The target is a C1q domain-containing protein from Caenogastropoda.

Target sequence: MGLCGSLNRPLVKSPSRSRRSDDVDPLTAVVNQLSQEVLQLKTSLAALEASQARLAGSQTMSVSFTVHFSKADVVGLGTDQILVFDVARNNIGNGYNTGTGFFTAPVAGSYVFFLGMQRHGDDESTFIASIVKGTTTIGVAEAGYSPFEHGSMLVTTHLERGDTVCVKASHGTTVYGGMSTVFSGFLLHQN

Starting binder: MKKSKKDKEEDKFMEAAEMLAQMALKMKNGEMTEEEFEKFAKEMNSSKGPEAQFELAMKMLEKLK

Backbone model:
């Protein structure tokens, strides 16, 4: 006959005092630790999702774009040819035209532009692209030889409403497309 | 020459662009000054490659928290 009642009895019966309640077996300790890690991961995911929602909301209320190419290889570029980034990851304020390759400022303000590009592995020369405001070059990115296959330029400028910005090929004929070459622009503040 | 798996730099420029968007938001909210952004931009333009630029942007965002 059991002294502490039935070990299999359900219900509200308290365990016997012969077993201390503050002892946690190794398996229960691992389960508790994993449960805490899952909770922390869920909390971190919720925070990341909230941050992404705030970023998307800010992009909806402001001017920003991030554009890239649909084709993996962008070939046959001529000197001063406009790079037409035909895929928009986002285009808040609709300033970037994926058909023409021009950004048109919807409001006056201070803007930042970022160009990141990867030179095509088949080329033996540098690839140079210019960020151009109207007819004025405001930044130049160069992608050279290994280890300098990548080129980028981050530039700020003031734009009036209706001012245009594009990217032109200045040297070289081929660049990697897809998401290996990216153009972005952001309104920093309105004037 | 075909681009090998080793030669691909998957979307690190894309990730850097997303972090720049977050910096633009911080400037709008007054959490980053134009002077701080100009210094950051100079560092970005001196860095080599998308991984270094992603790490610079990530370090700047952590500093601004």
């Amino acid at each position: 006959m059991g002294l502490c009642g039935s070990l299999n009895r359900p219900l509200v019966k308290s365990p016997s005092r012969s077993r201390r309640s503050d002892d946690v077996d190794p398996l229960t300790a691992v389960v508790n630790q994993l449960s805490q890690e899952v909770l922390q991961l869920k909390t971190s995911l919720a925070a990341l999702e909230a941050s992404q929602a705030r970023l998307a909301g800010s992009q909806t209320m402001s001017v920003s774009f991030t554009v890239h190419f649909s084709k993996a290889d962008v070939v046959g570029l001529g000197t001063d040819q406009i790079l037409v980034f035909d895929v928009a990851r986002n285009n808040i304020g609709n300033g970037y035209n994926t058909g023409t390759g021009f950004f048109t400022a919807p409001v006056a303000g201070s803007y930042v532009f970022f160009l990141g590009m990867q030179r095509h592995g088949d080329d033996e020369s540098t690839f140079i692209a210019s960020i151009v405001k109207g007819t004025t070059t405001i930044g130049v990115a160069e992608a050279g030889y290994s280890p300098f296959e990548h080129g980028s330029m981050l530039v700020t400028t003031h734009l009036e409403r209706g001012d245009t910005v594009c990217v032109k090929a200045s040297h070289g004929t081929t660049v990697y497309g897809g998401m290996s070459t990216v153009f972005s622009g952001f309104l920093l503040h309105q004037n | 020459m075909k681009k090998s798996k080793k030669d691909k730099e998957e979307d690190k420029f894309m990730e850097a662009a997303e972090m720049l968007a977050q910096m633009a938001l911080k400037m709008k909210n007054g959490e980053m000054t134009e002077e701080e952004f100009e210094k950051f931009a100079k560092e970005m333009n001196s860095s080599k490659g998308p991984e270094a630029q992603f790490e610079l942007a990530m370090k700047m965002l952590e500093k601004l928290k």

Every structure and binding effect here comes from computational prediction, with nothing measured.

Round 1 changes the binder's A to H at position 17, A to L at 24, F to I at 40 and N to H at 45. A17 and A24 lie by target F186, F40 rests on target L154, and N45 hydrogen-bonds to that leucine's backbone. The variant is predicted to bind far worse, so the starting design remains the parent. With no reliable placement, the cause is uncertain, though crowding at 17 or a lost backbone bond is plausible.

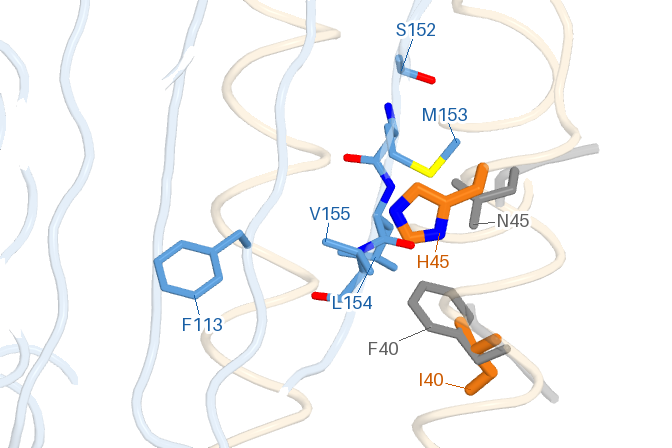
N to H at 45 and F to I at 40, overlaid on the parent's pose near target M153 and L154, with old side chains gray, new ones orange and target residues blue. Dashes in these pictures mark polar contacts in a single prediction; the discussion ignores those that don't recur across predictions.

Round 2 tries F to Y at position 13 and A to G at 21. F13 sits among target F114, G116, M117, H150, S152 and V182, while A21 meets target F186. This pair outperforms in silico and becomes the parent. Y13 keeps most of the ring's contacts and adds a hydrogen bond to target H150, whereas G21 only grazes F186. The hydroxyl is the likelier contributor, although neither change is isolated.

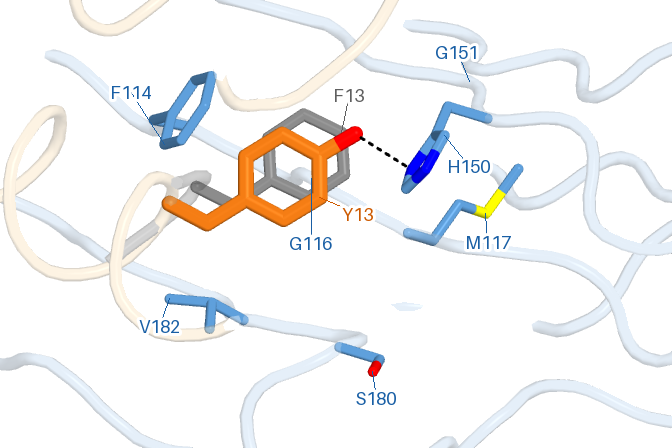
F to Y at 13 among target F114, M117, H150 and V182.

Round 3 combines E to I at position 10, L to R at 20, A to M at 41 and P to L at 50. On the target, E10 brushes M179, L20 covers F114, L154 and F186, A41 skims L154, and P50 leans on H150. By the model, the result is far less likely to bind, and it is dropped. No dependable pose emerges, but burying arginine's charge in that hydrophobic patch is probably costly.

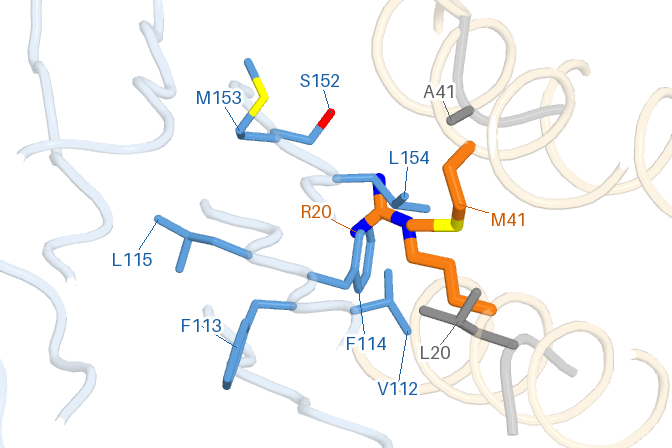
L to R at 20 and A to M at 41, overlaid on the parent's pose by target F114 and L154.

Round 4 makes E to K at position 10, near target M179 and S180, and M to Y at 44, against target F114 and L154. The changes are predicted to weaken binding and are discarded. Both new residues keep the same neighbours, so their contacts explain little. Elsewhere, binder K48 loses a salt bridge to target E149, which may contribute.

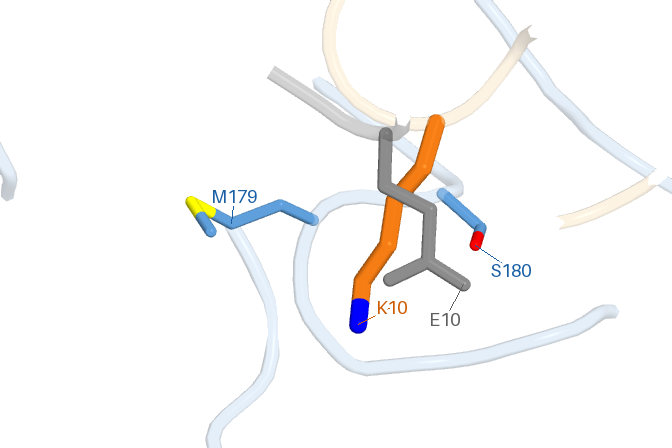
E to K at 10 beside target M179 and S180.

Round 5 brings A to L at position 17 and G to H at 49. A17 lightly contacts target T66, S184 and F186, and G49 grazes target H150. The variant underperforms in silico, so the parent stays. L17 reaches target F114, V182 and S184, and H49 finds no lasting partner. Binder Y13 loses its bond to H150, suggesting that bulk one helical turn away disturbs the tyrosine.

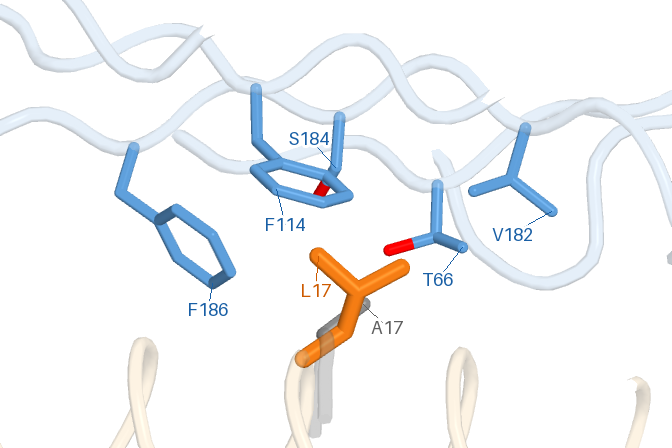
A to L at 17 near target F114, V182 and S184.

Round 6 pairs M to I at position 14 with A to Q at 17. M14 spans target T66, H68, R89, M179 and V182, next to A17's light contacts. Predicted binding is worse, and neither change is kept. I14 gives up T66 and H68, while Q17 hydrogen-bonds to target S184 and the V182 backbone. Binder Y13 loses target F114, so crowding may outweigh the new bonds.

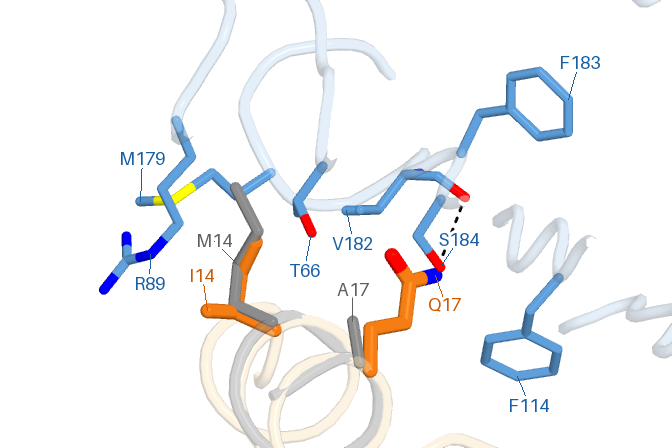
M to I at 14 and A to Q at 17 with target R89, M179, V182 and S184.

Round 7 changes M to R at position 14, A to P at 24, K to L at 28 and S to Y at 47. M14 lies against target R89 and its neighbours, and the others brush target F186, M61 and S152, respectively. This set is predicted to weaken binding greatly and is rejected. It has no trustworthy pose. Proline could break the second helix, and R14 could repel target R89.

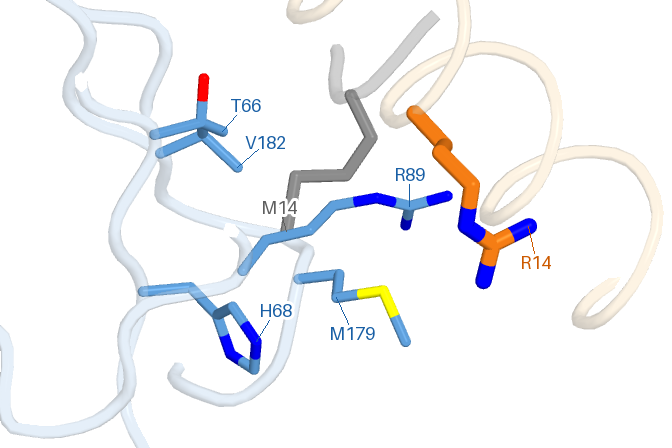
M to R at 14, overlaid on the parent's pose near target H68, R89 and M179.

Round 8 tests L to K at position 20 and A to Y at 41. L20 occupies the target's F114, L154 and F186 patch, with A41 at its edge. The variant heavily underperforms in silico, leaving the parent in place. It cannot be positioned reliably. As in round 3, charge at 20 is suspect, but both rounds also enlarge residue 41.

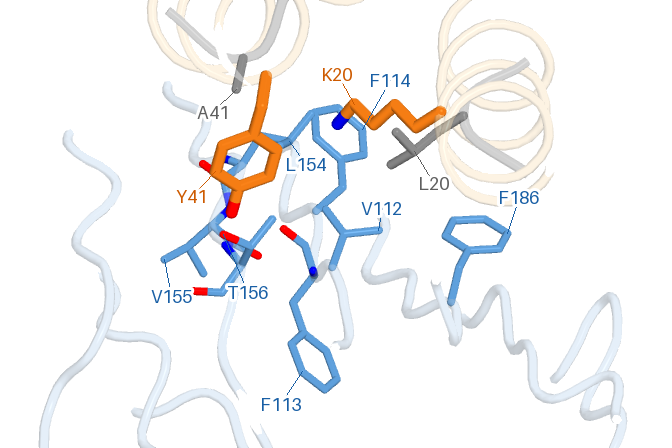
L to K at 20 and A to Y at 41, overlaid on the parent's pose by target F114, L154 and F186.

Round 9 makes K to N at position 6, Y to S at 13, A to V at 17 and K to R at 48. On the target, K6 grazes Q118, Y13 bonds to H150, A17 skims S184, and K48 pairs with E149. This design is predicted to bind much worse and is set aside. The binder shifts: N6 has no stable contact, V17 meets target T66, F114 and S184, and R48 moves to target Y145. S13 bonds to the target's S180 backbone but loses F114, M117 and H150, so the missing ring is a likely cause.

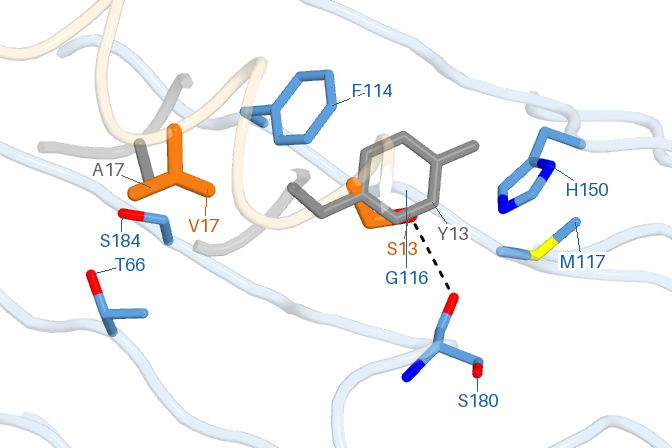
Y to S at 13 and A to V at 17 among target T66, F114, H150 and S180.

Round 10 introduces K to R at position 6, D to G at 11, M to I at 14 and A to V at 16. K6 and D11 brush target Q118 and M179, respectively, M14 covers the area around target R89, and A16 has no regular partner. The combination is predicted to strengthen binding, and all of it enters the parent.

R6 forms a salt bridge with target D73, lies against Y176, and hydrogen-bonds to S180 and the backbones of A72 and G177. G11 makes a backbone-to-backbone bond with target M179, perhaps helped by glycine's flexibility, and V16 reaches target F114. I14 covers less than methionine did, as in round 6, so it may simply be tolerated. No single change can take the credit.

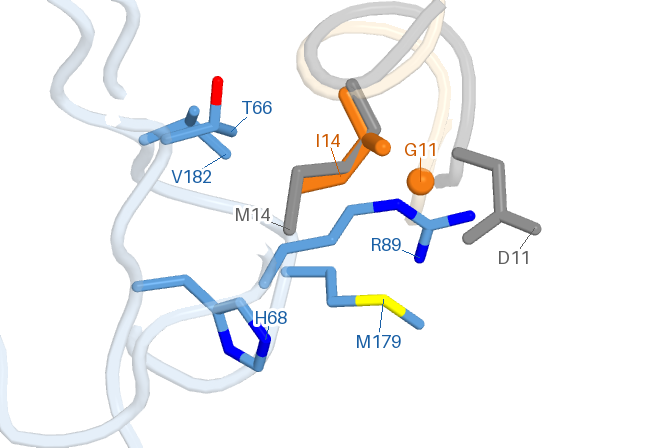
M to I at 14 and D to G at 11 near target R89, M179 and V182.

Round 11 tries E to Q at position 9, Y to H at 13, F to I at 37 and G to N at 49. E9 and Y13 hydrogen-bond to target H150, G49 grazes it, and F37 rests on target V112 and T156. The model rates this variant less likely to bind, and it goes no further. Q9 still touches H150, H13 bonds to the target's S180 backbone, I37 moves to target L188, and N49 has no lasting contact. Losing the hydrogen bonds to H150 could explain the decline.

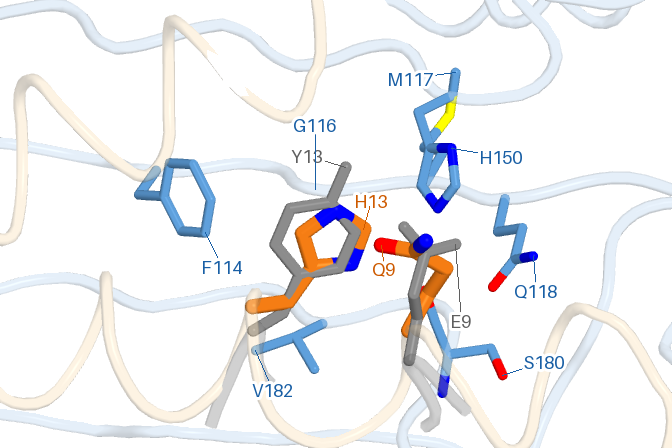
Y to H at 13 and E to Q at 9 with target Q118, H150 and S180.

Round 12 changes S to T at position 4, I to P at 14, F to K at 40 and G to S at 49. S4 is off the interface, I14 meets target R89, M179 and V182, F40 contacts target L154, and G49 skims target H150. Binding is predicted to be far worse, so the parent holds. P14 loses R89, and T4, K40 and S49 make no stable contact. Binder R6 also loses its bridge to target D73. Helix distortion by proline and the loss of hydrophobic F40 are both plausible reasons.

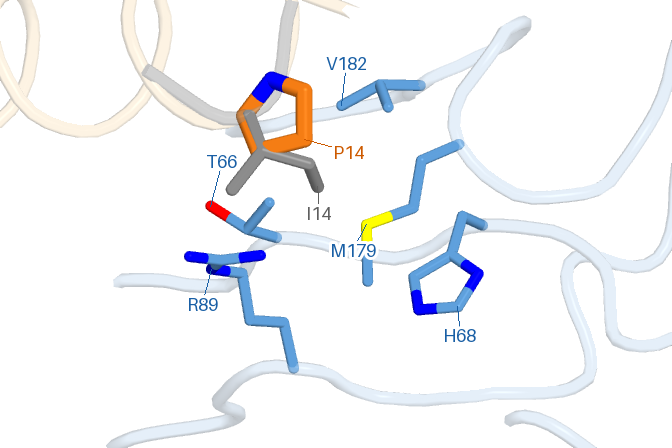
I to P at 14 beside target R89, M179 and V182.

Round 13 combines R to W at position 6, Y to W at 13, N to D at 45 and P to A at 50. On the target, R6 pairs with D73, Y13 and P50 contact H150, and N45 bonds to the L154 backbone. The variant underperforms in silico and is dropped. W6 and A50 disengage, D45 loses the backbone bond, and W13 stays in its pocket but bonds to the target's S180 backbone instead of H150. The lost polar contacts probably add up.

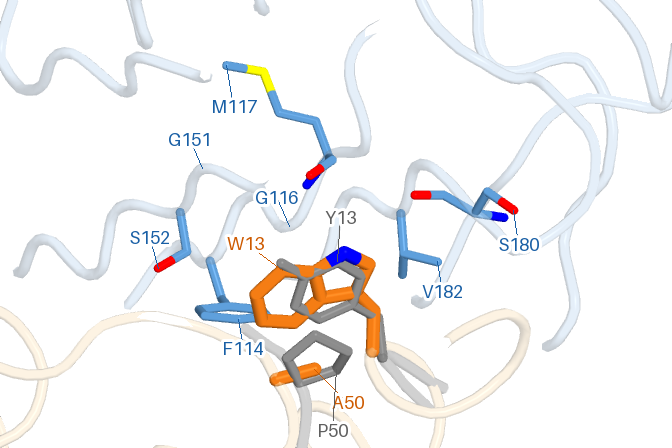
Y to W at 13 and P to A at 50 near target F114, M117, S152 and S180.

Round 14 makes E to N at position 9, L to I at 20, M to L at 44 and F to A at 54. E9 bonds to target H150, L20 and M44 share target L154, and F54 has no consistent target contact. Predicted binding is about the same, and the parent is retained. N9 touches H150 without the bond, I20 keeps leucine's contacts, L44 adds target F114, and A54 stays clear. The patch seems to accept similar hydrophobic shapes.

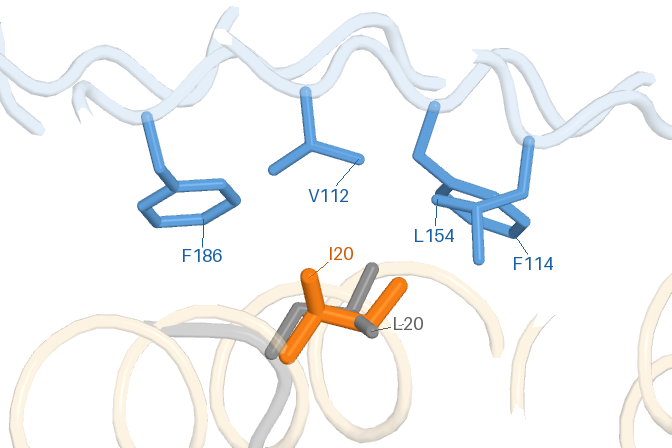
L to I at 20 against target F114, L154 and F186.

Round 15 tests E to A at position 10, I to L at 14, E to N at 18 and L to I at 20. E10 bonds to the target's M179 backbone, I14 touches target R89, E18 forms a salt bridge with it, and L20 fills the hydrophobic patch. The variant roughly matches the parent in silico and is not adopted. L14 and I20 preserve their contacts, while A10 and N18 lose the polar bonds, which suggests those bonds are dispensable here.

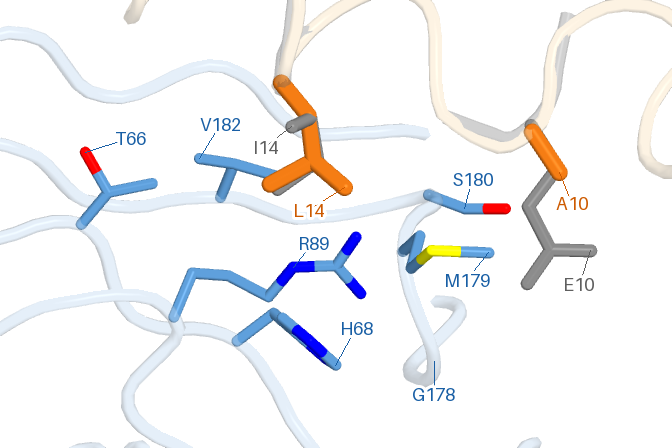
I to L at 14 and E to A at 10 with target R89, M179 and V182.

The best design comes from round 10 and includes the round 2 changes. It is predicted to bind far better than the start, with a confidently modelled interface.

Final binder: MKKSKRDKEEGKYIEVAEMLGQMALKMKNGEMTEEEFEKFAKEMNSSKGPEAQFELAMKMLEKLK

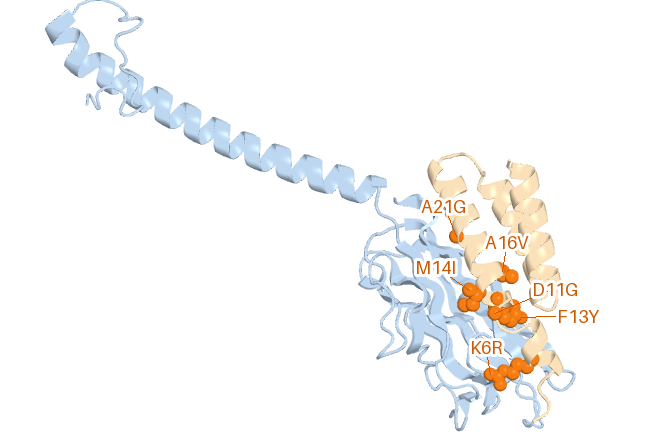
The whole final complex, with the target pale blue, the binder pale orange and side chains that differ from the start as orange spheres.

The predictions favor a hydrophobic centre with polar anchors around it. Binder position 13 does best as tyrosine, with its ring among target F114, M117 and V182 and a hydrogen bond to H150. Positions 14, 20 and 44 accept similar nonpolar side chains, while binder V16, F37 and F40 extend coverage over target F114, V112 and L154. At the rim, the favored design has R6 at target D73, G11 against the target's M179 backbone and N45 bonded to its L154 backbone.

The predictions also favor keeping alanine at 17 and avoiding positive charge at 20 or 40, bulk at 41, a small residue at 13 and proline in the second helix. These changes were always tested alongside others, so each warning is an inference.